User: How can a small helical binder cover a site that mixes exposed aromatic rings, charged arginines and a glycine-rich loop? The target is an acylphosphatase from candidate-phylum bacteria.

Target: MQAEVVVQGVVQGVGYRFFVLNQARLFDIKGYVRNLPDGSVEVVAEGEKGIVKDFVDRLRIGPLSAHVTGIDVKWHEKDSGFTEFRLRY

Starting minibinder: MSEKEIENYRFLARAMFEEALNGLSPDELRGDLLQVPLMFKNEVMRKLYAKYIPKAVEVLESDKSKEEKKAEILKIAEEMYKEQEEELKKMQ

Co-folded model of the target and the binder:
């Protein structure tokens, strides 16, 4: 199961990517997180369906310093073969 | 503290300093790095990260050359890794 997530709000420059990295490690999620030019954050997450859903629920909350105003989630039944979770640019 | 949590702290510390080394610009990384300690429930680890992250940010914001910044960040990273290992051993 893969989720493609775009998170909107006050989410860049506030530790959001490191929050995502930390959560992905704890949930054993593979994929990546990166800042988008429009100020949003993209997350691609692969893992067991229930775990990925729980992970996405954490992304809606974010760290205390962030203010999430919107989240767009696209679900795919594919495996892109990620072996780790990385920050991307 | 579980072994998974311990390895997560090791991974996160490396990821932070690798990002600092790669993006030797203070802009986006300063805001991100300074918020990292607030994510931790463990008081000892939170204080550890709060001790070292500002040191790295200060180097990134300095007028030093890229090479000087890299050397200083690596020195800070080594000191943090050492202290982190000492604290993690106490928690096992």
């Amino acid at each position: 199961m893969q989720a493609e997530v775009v998170v909107q709000g006050v989410v860049q420059g506030v530790g959001y990517r490191f929050f995502v990295l930390n959560q992905a490690r704890l949930f054993d999620i593979k994929g990546y997180v990166r800042n988008l030019p429009d100020g949003s954050v993209e997350v691609v997450a692969e893992g067991e369906k229930g775990i990925v859903k729980d992970f996405v629920d954490r992304l809606r909350i974010g760290p205390l310093s962030a203010h999430v105003t919107g989240i767009d989630v696209k679900w795919h039944e594919k495996d892109s073969g990620f072996t780790e979770f990385r920050l991307r640019y | 503290m579980s072994e998974k949590e311990i390895e997560n702290y090791r991974f996160l510390a490396r990821a932070m300093f690798e990002e600092a080394l790669n993006g030797l610009s203070p802009d986006e990384l300063r805001g991100d790095l300074l918020q990292v300690p607030l994510m931790f429930k463990n008081e000892v680890m939170r204080k550890l990260y709060a001790k070292y992250i500002p040191k790295a940010v200060e180097v990134l914001e300095s007028d030093k050359s890229k090479e000087e910044k890299k050397a200083e960040i690596l020195k800070i990273a080594e000191e943090m890794y050492k202290e982190q290992e000492e604290e993690l051993k106490k928690m096992q």

Expert: It has to bury greasy surface while finding partners for polar groups that lose their water. Every structure and binding effect here is a computational judgment from a prediction model, not a measurement.

User: What does G31N do to the binder?

Expert: Gly31 grazes the target's Gly13, Val14 and Gly15. Predicted binding is essentially unchanged, so the starting sequence remains the working design. Asn31 rests against target Gly13, apparently adding little.

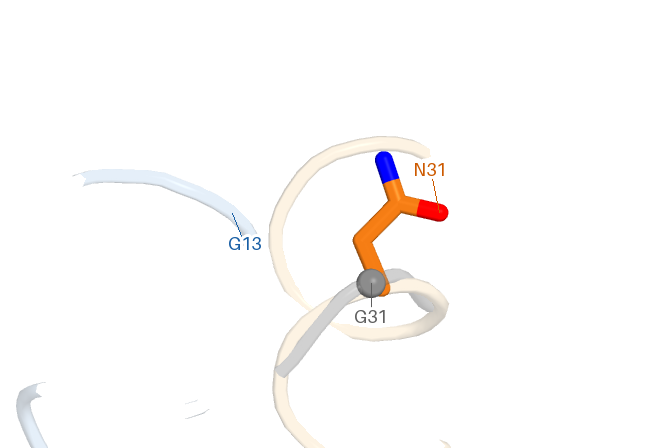
G31N beside target Gly13, with the old side chain gray, the new one orange and target residues blue. Throughout, dashed lines are the polar contacts of just the one model drawn; the text follows the consensus of the predictions, so the two can differ.

User: And N22R with D32N?

Expert: Binder Asn22 has no lasting contact, while Asp32 hydrogen-bonds to the target's Gly13–Gly15 backbone, pairs with Arg17 and touches Phe18. The variant is a better predicted binder and becomes the working design. Arg22 reaches target Tyr89, and Asn32 keeps only Phe18. Binder Glu28 takes over bonding to Gly13 and Arg17, possibly compensating, but neither mutation can be credited alone.

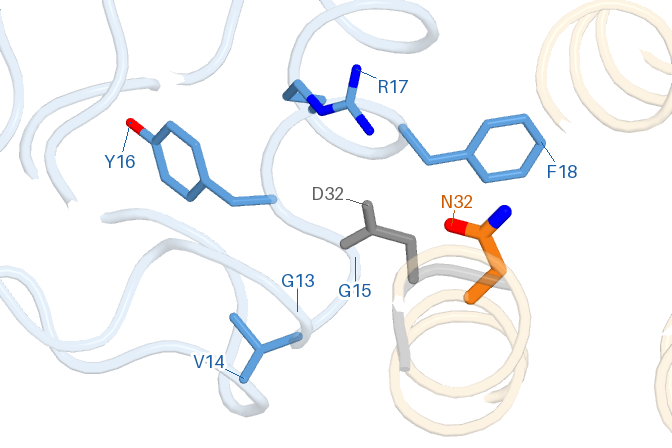
D32N beside target Gly13 through Phe18.

User: What about F11Q with P26K?

Expert: Phe11 lies against target Leu21 and Arg25; Pro26 has no regular partner. The predicted loss is large, and both mutations are dropped. No reliable pose emerges, so blaming lost aromatic packing is only an inference.

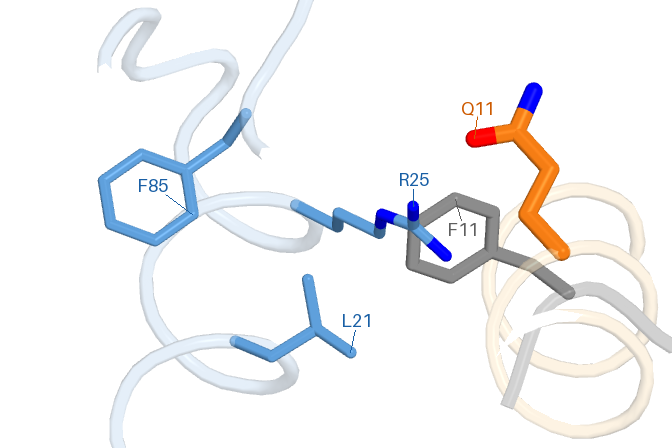
F11Q near target Leu21, Arg25 and Phe85.

User: And F11Q alone?

Expert: Removing the same ring from target Leu21 and Arg25 is computed to be unfavorable, again without a dependable pose. This working design seems to rely on that packing.

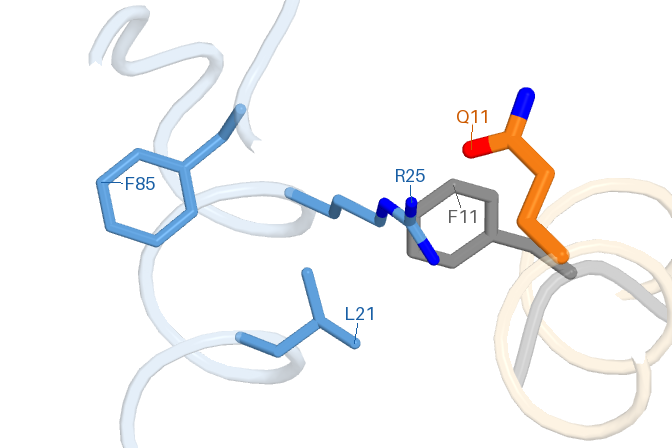
F11Q with target Leu21, Arg25 and Phe85.

User: How does A15L with N32D fare?

Expert: Ala15 brushes target Leu21 and Leu87, and Asn32 touches target Phe18. The variant is a poorer predicted binder, and its placement is uncertain. Leucine may crowd the interface, though the pair cannot establish that.

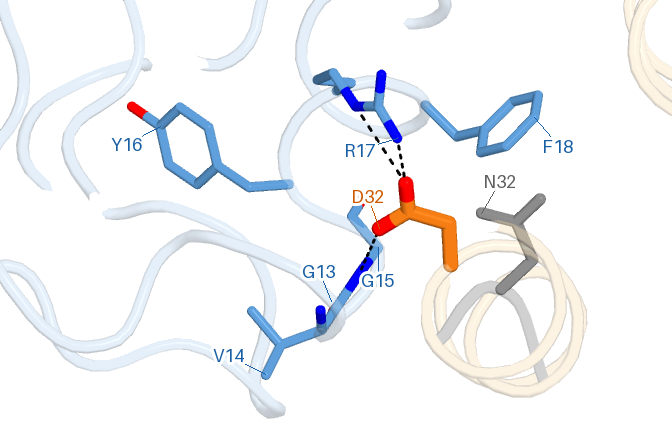
N32D beside target Gly13 through Phe18.

User: What if F11Q, L12F, N32D and Q35G come together?

Expert: On the target, Phe11 touches Leu21 and Arg25; Leu12 touches Phe18, Leu21 and Asn22; Asn32 touches Phe18; and Gln35 meets Gly15 and Pro63 and hydrogen-bonds to Ser65. The combination is computed to be favorable, and all four carry forward.

The binder shifts. Phe12 lies against target Phe18 and Asn22, Asp32 regains its loop bonds and Arg17 salt bridge, and binder Glu19 bonds to the backbone of target Leu87. Gln11 and Gly35 make little contact. The new pose may make the ring at position 11 dispensable, but no contribution is isolated.

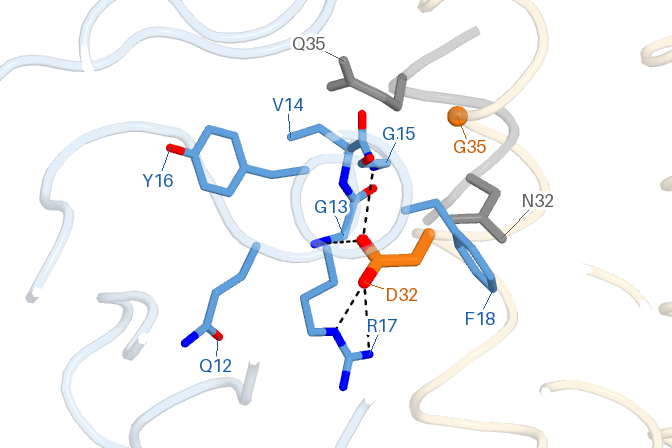
N32D and Q35G beside target Gln12 through Phe18, with the old binder laid onto the new pose.

User: What does A15L do by itself?

Expert: Ala15 now sits against target Arg25. The result is a predicted loss. Leu15 meets target Leu21 instead, and hydrogen bonds to target Asn22, Leu87 and Val14 disappear, suggesting that extra bulk disturbs the fit.

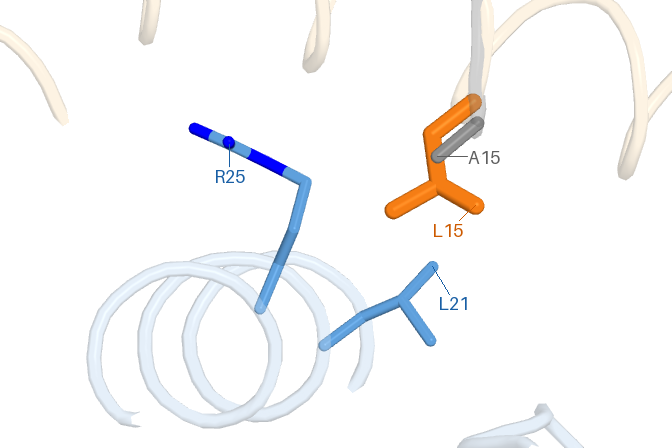
A15L near target Leu21 and Arg25.

User: And G31D?

Expert: Gly31 still skims the target's Gly13–Gly15 loop. This mutation is computed to be unfavorable. Asp31 touches Gly13, while binder Glu28 and Asp32 lose hydrogen bonds to target Arg17 and Val14. Since asparagine is tolerated in the starting design, the trouble may be another negative charge among acidic neighbors.

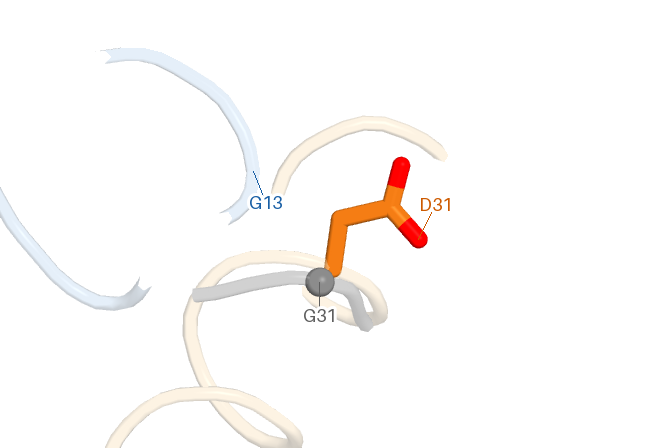
G31D beside target Gly13.

User: What about P26K alone?

Expert: Pro26, in a binder loop, has no persistent target contact. Replacing it brings a predicted gain, and Lys26 joins the working design. It lies against target Tyr89, perhaps because a long cationic side chain suits an aromatic ring. The benefit may depend on this pose, given the earlier loss alongside F11Q.

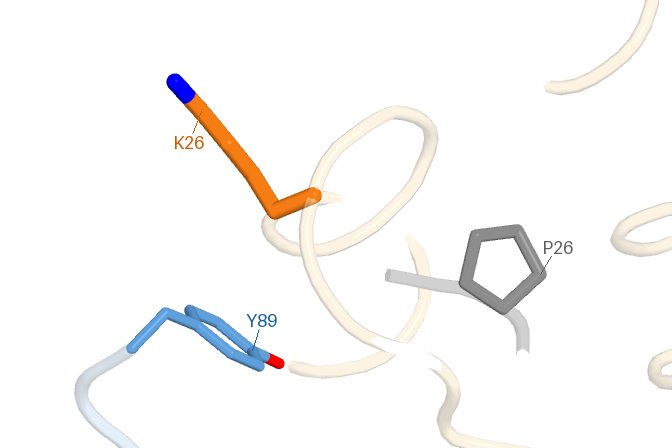
P26K beside target Tyr89, with the old binder laid onto the new pose.

User: How about A15L, R22E, D27E and L38K?

Expert: Ala15 touches target Arg25, Arg22 meets target Arg86 despite their like charges, Asp27 has no stable partner, and Leu38 grazes target Leu64 and Ser65. This is a poorer predicted binder, so none is kept. Glu22 scarcely reaches Arg86, Glu27 stays unengaged, Leu15 touches Arg25 and Lys38 meets Ser65. A15L is a plausible culprit, given its effect alone.

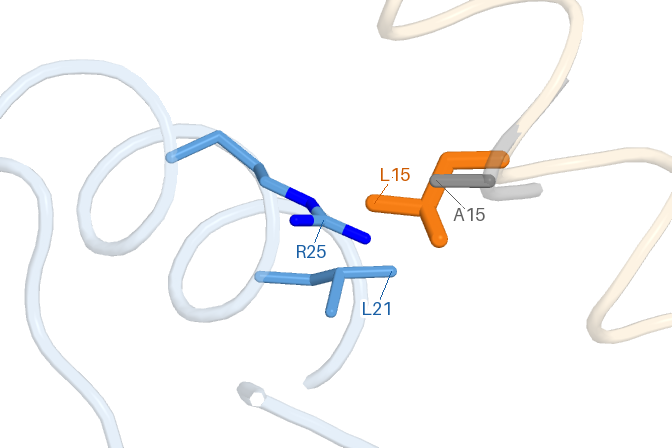
A15L with target Leu21 and Arg25.

User: And M16R with E19K?

Expert: Both original residues touch target Phe18, and Glu19 also bonds to target Leu87's backbone. The pair is computed to be strongly unfavorable, leaving no trustworthy pose. Two new positive charges probably suit this greasy, arginine-bordered patch poorly.

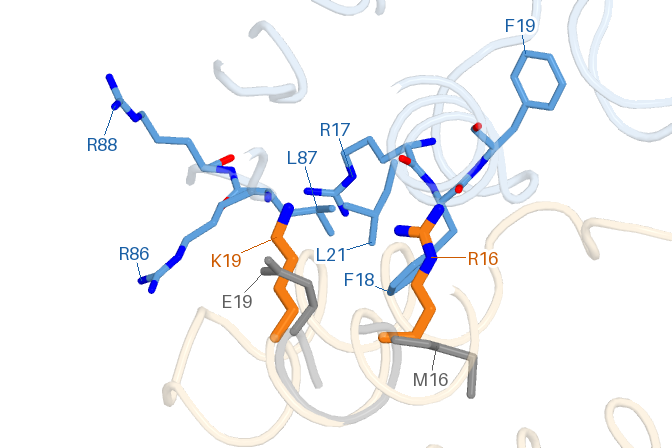
M16R and E19K near target Arg17, Phe18 and Leu87, with the variant laid onto the earlier pose.

User: What does L38K do alone?

Expert: Leu38 only brushes target Leu64 and Ser65. The variant is a better predicted binder and becomes the working design. Lys38 settles against Ser65, and binder Glu28 gains a backbone hydrogen bond to target Arg17. A flexible, polar side chain may suit this edge better.

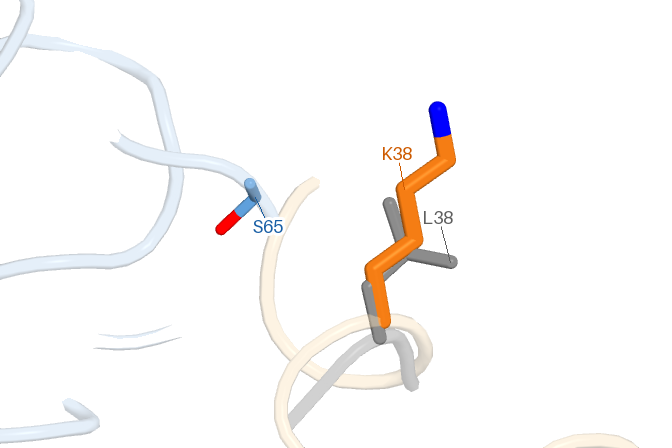
L38K beside target Ser65.

User: What about F12D, E19L, R22P and V36A?

Expert: Phe12, Glu19 and Val36 all contact target Phe18, while Arg22 touches target Arg86. A large predicted loss follows, with no credible placement. Stripping packing from Phe18 and putting proline in a helix could each contribute.

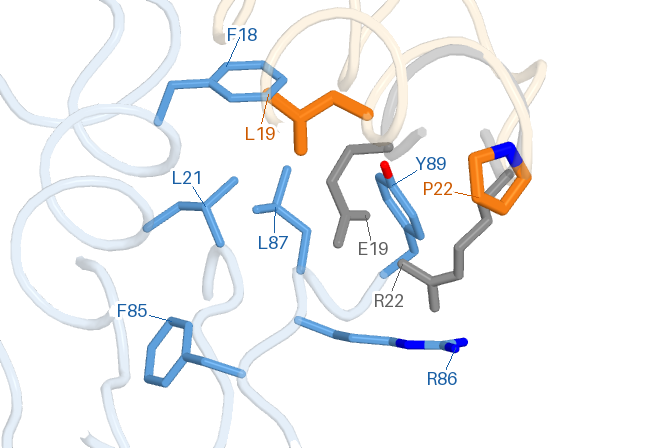
E19L and R22P near target Phe18, Arg86 and Leu87, with the variant laid onto the earlier pose.

User: And M16Y, R22Q, D32T and G35R?

Expert: On the target, Met16 touches Phe18, Arg22 touches Arg86, Asp32 holds the glycine-rich loop and Arg17, and Gly35 skims Val14, Gly15 and Ser65. This is a far poorer predicted binder, with no reliable pose. Losing the carboxylate while adding bulk nearby may be responsible, though the causes cannot be separated.

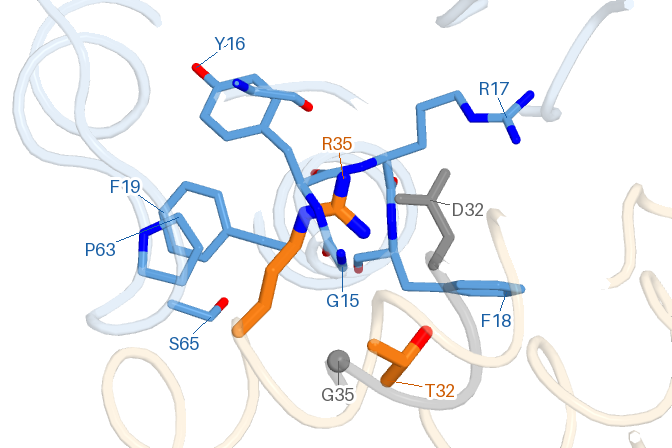
D32T and G35R near target Gly15, Arg17, Phe18 and Ser65, with the variant laid onto the earlier pose.

User: How does A15L fare with Lys26 and Lys38 present?

Expert: Ala15 still rests on target Arg25. The mutation is computed to be unfavorable, so alanine stays. Leu15 keeps that contact, but binder Glu19 and Asp32 lose their bonds to the backbone of target Leu87 and Val14, again suggesting crowding.

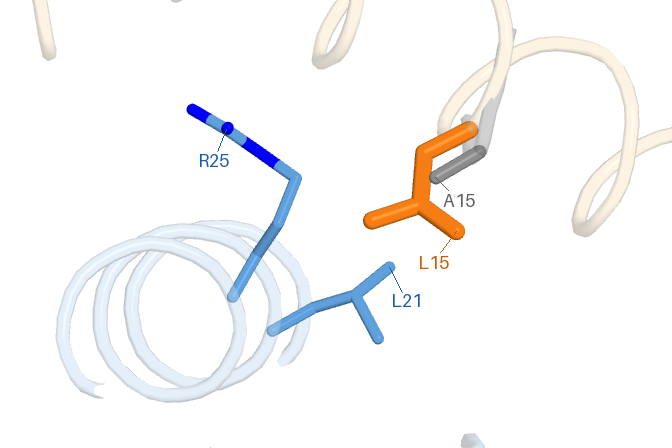
A15L beside target Leu21 and Arg25.

User: What about L24I with P54K?

Expert: Neither Leu24, in a loop, nor Pro54, in the third helix, has a steady target partner. The pair gives a predicted gain and is kept. Neither replacement engages the target, while binder Glu28 loses its backbone bond to Arg17 and Leu29 leaves target Tyr89. The contacts do not explain this result.

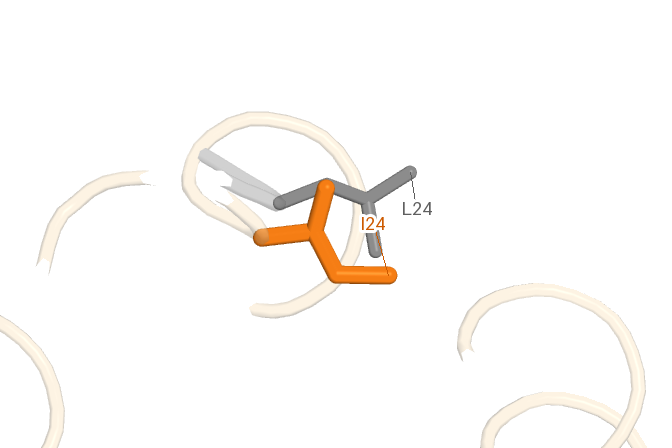
L24I, with no target residue close enough to draw.

User: Which design is best overall?

Expert: The one carrying F11Q, L12F, N22R, L24I, P26K, Q35G, L38K and P54K. It is a far better predicted binder than the start, with a confidently modelled interface.

Final design: MSEKEIENYRQFARAMFEEALRGISKDELRGDLLGVPKMFKNEVMRKLYAKYIKKAVEVLESDKSKEEKKAEILKIAEEMYKEQEEELKKMQ

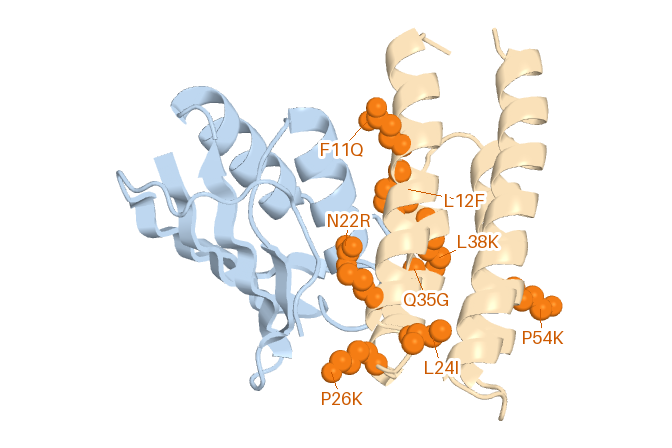
The final complex, with the target pale blue, the binder pale orange and side chains that differ from the start as orange spheres.

User: So what does this target want from a binder?

Expert: The predictions favor a hydrophobic cradle around target Phe18, formed by binder Phe12, Met16, Leu29, Leu33, Val36 and Met39. Acidic residues border it: Asp32 engages the target's Gly13–Gly15 backbone and Arg17, Glu28 also pairs with Arg17, and Glu19 bonds to target Leu87's backbone. Asparagine at 32 appears in one favorable combination, so aspartate is not shown to be essential. At the edges, lysines at binder positions 26 and 38 are favored against target Tyr89 and Ser65.

The predictions disfavor leucine in place of the small Ala15, a negative charge at 31, and combinations that put charge at 12 or 16 while removing Glu19. Losing Phe11 is tolerated only in the shifted pose that accompanies Phe12, Asp32 and Gly35.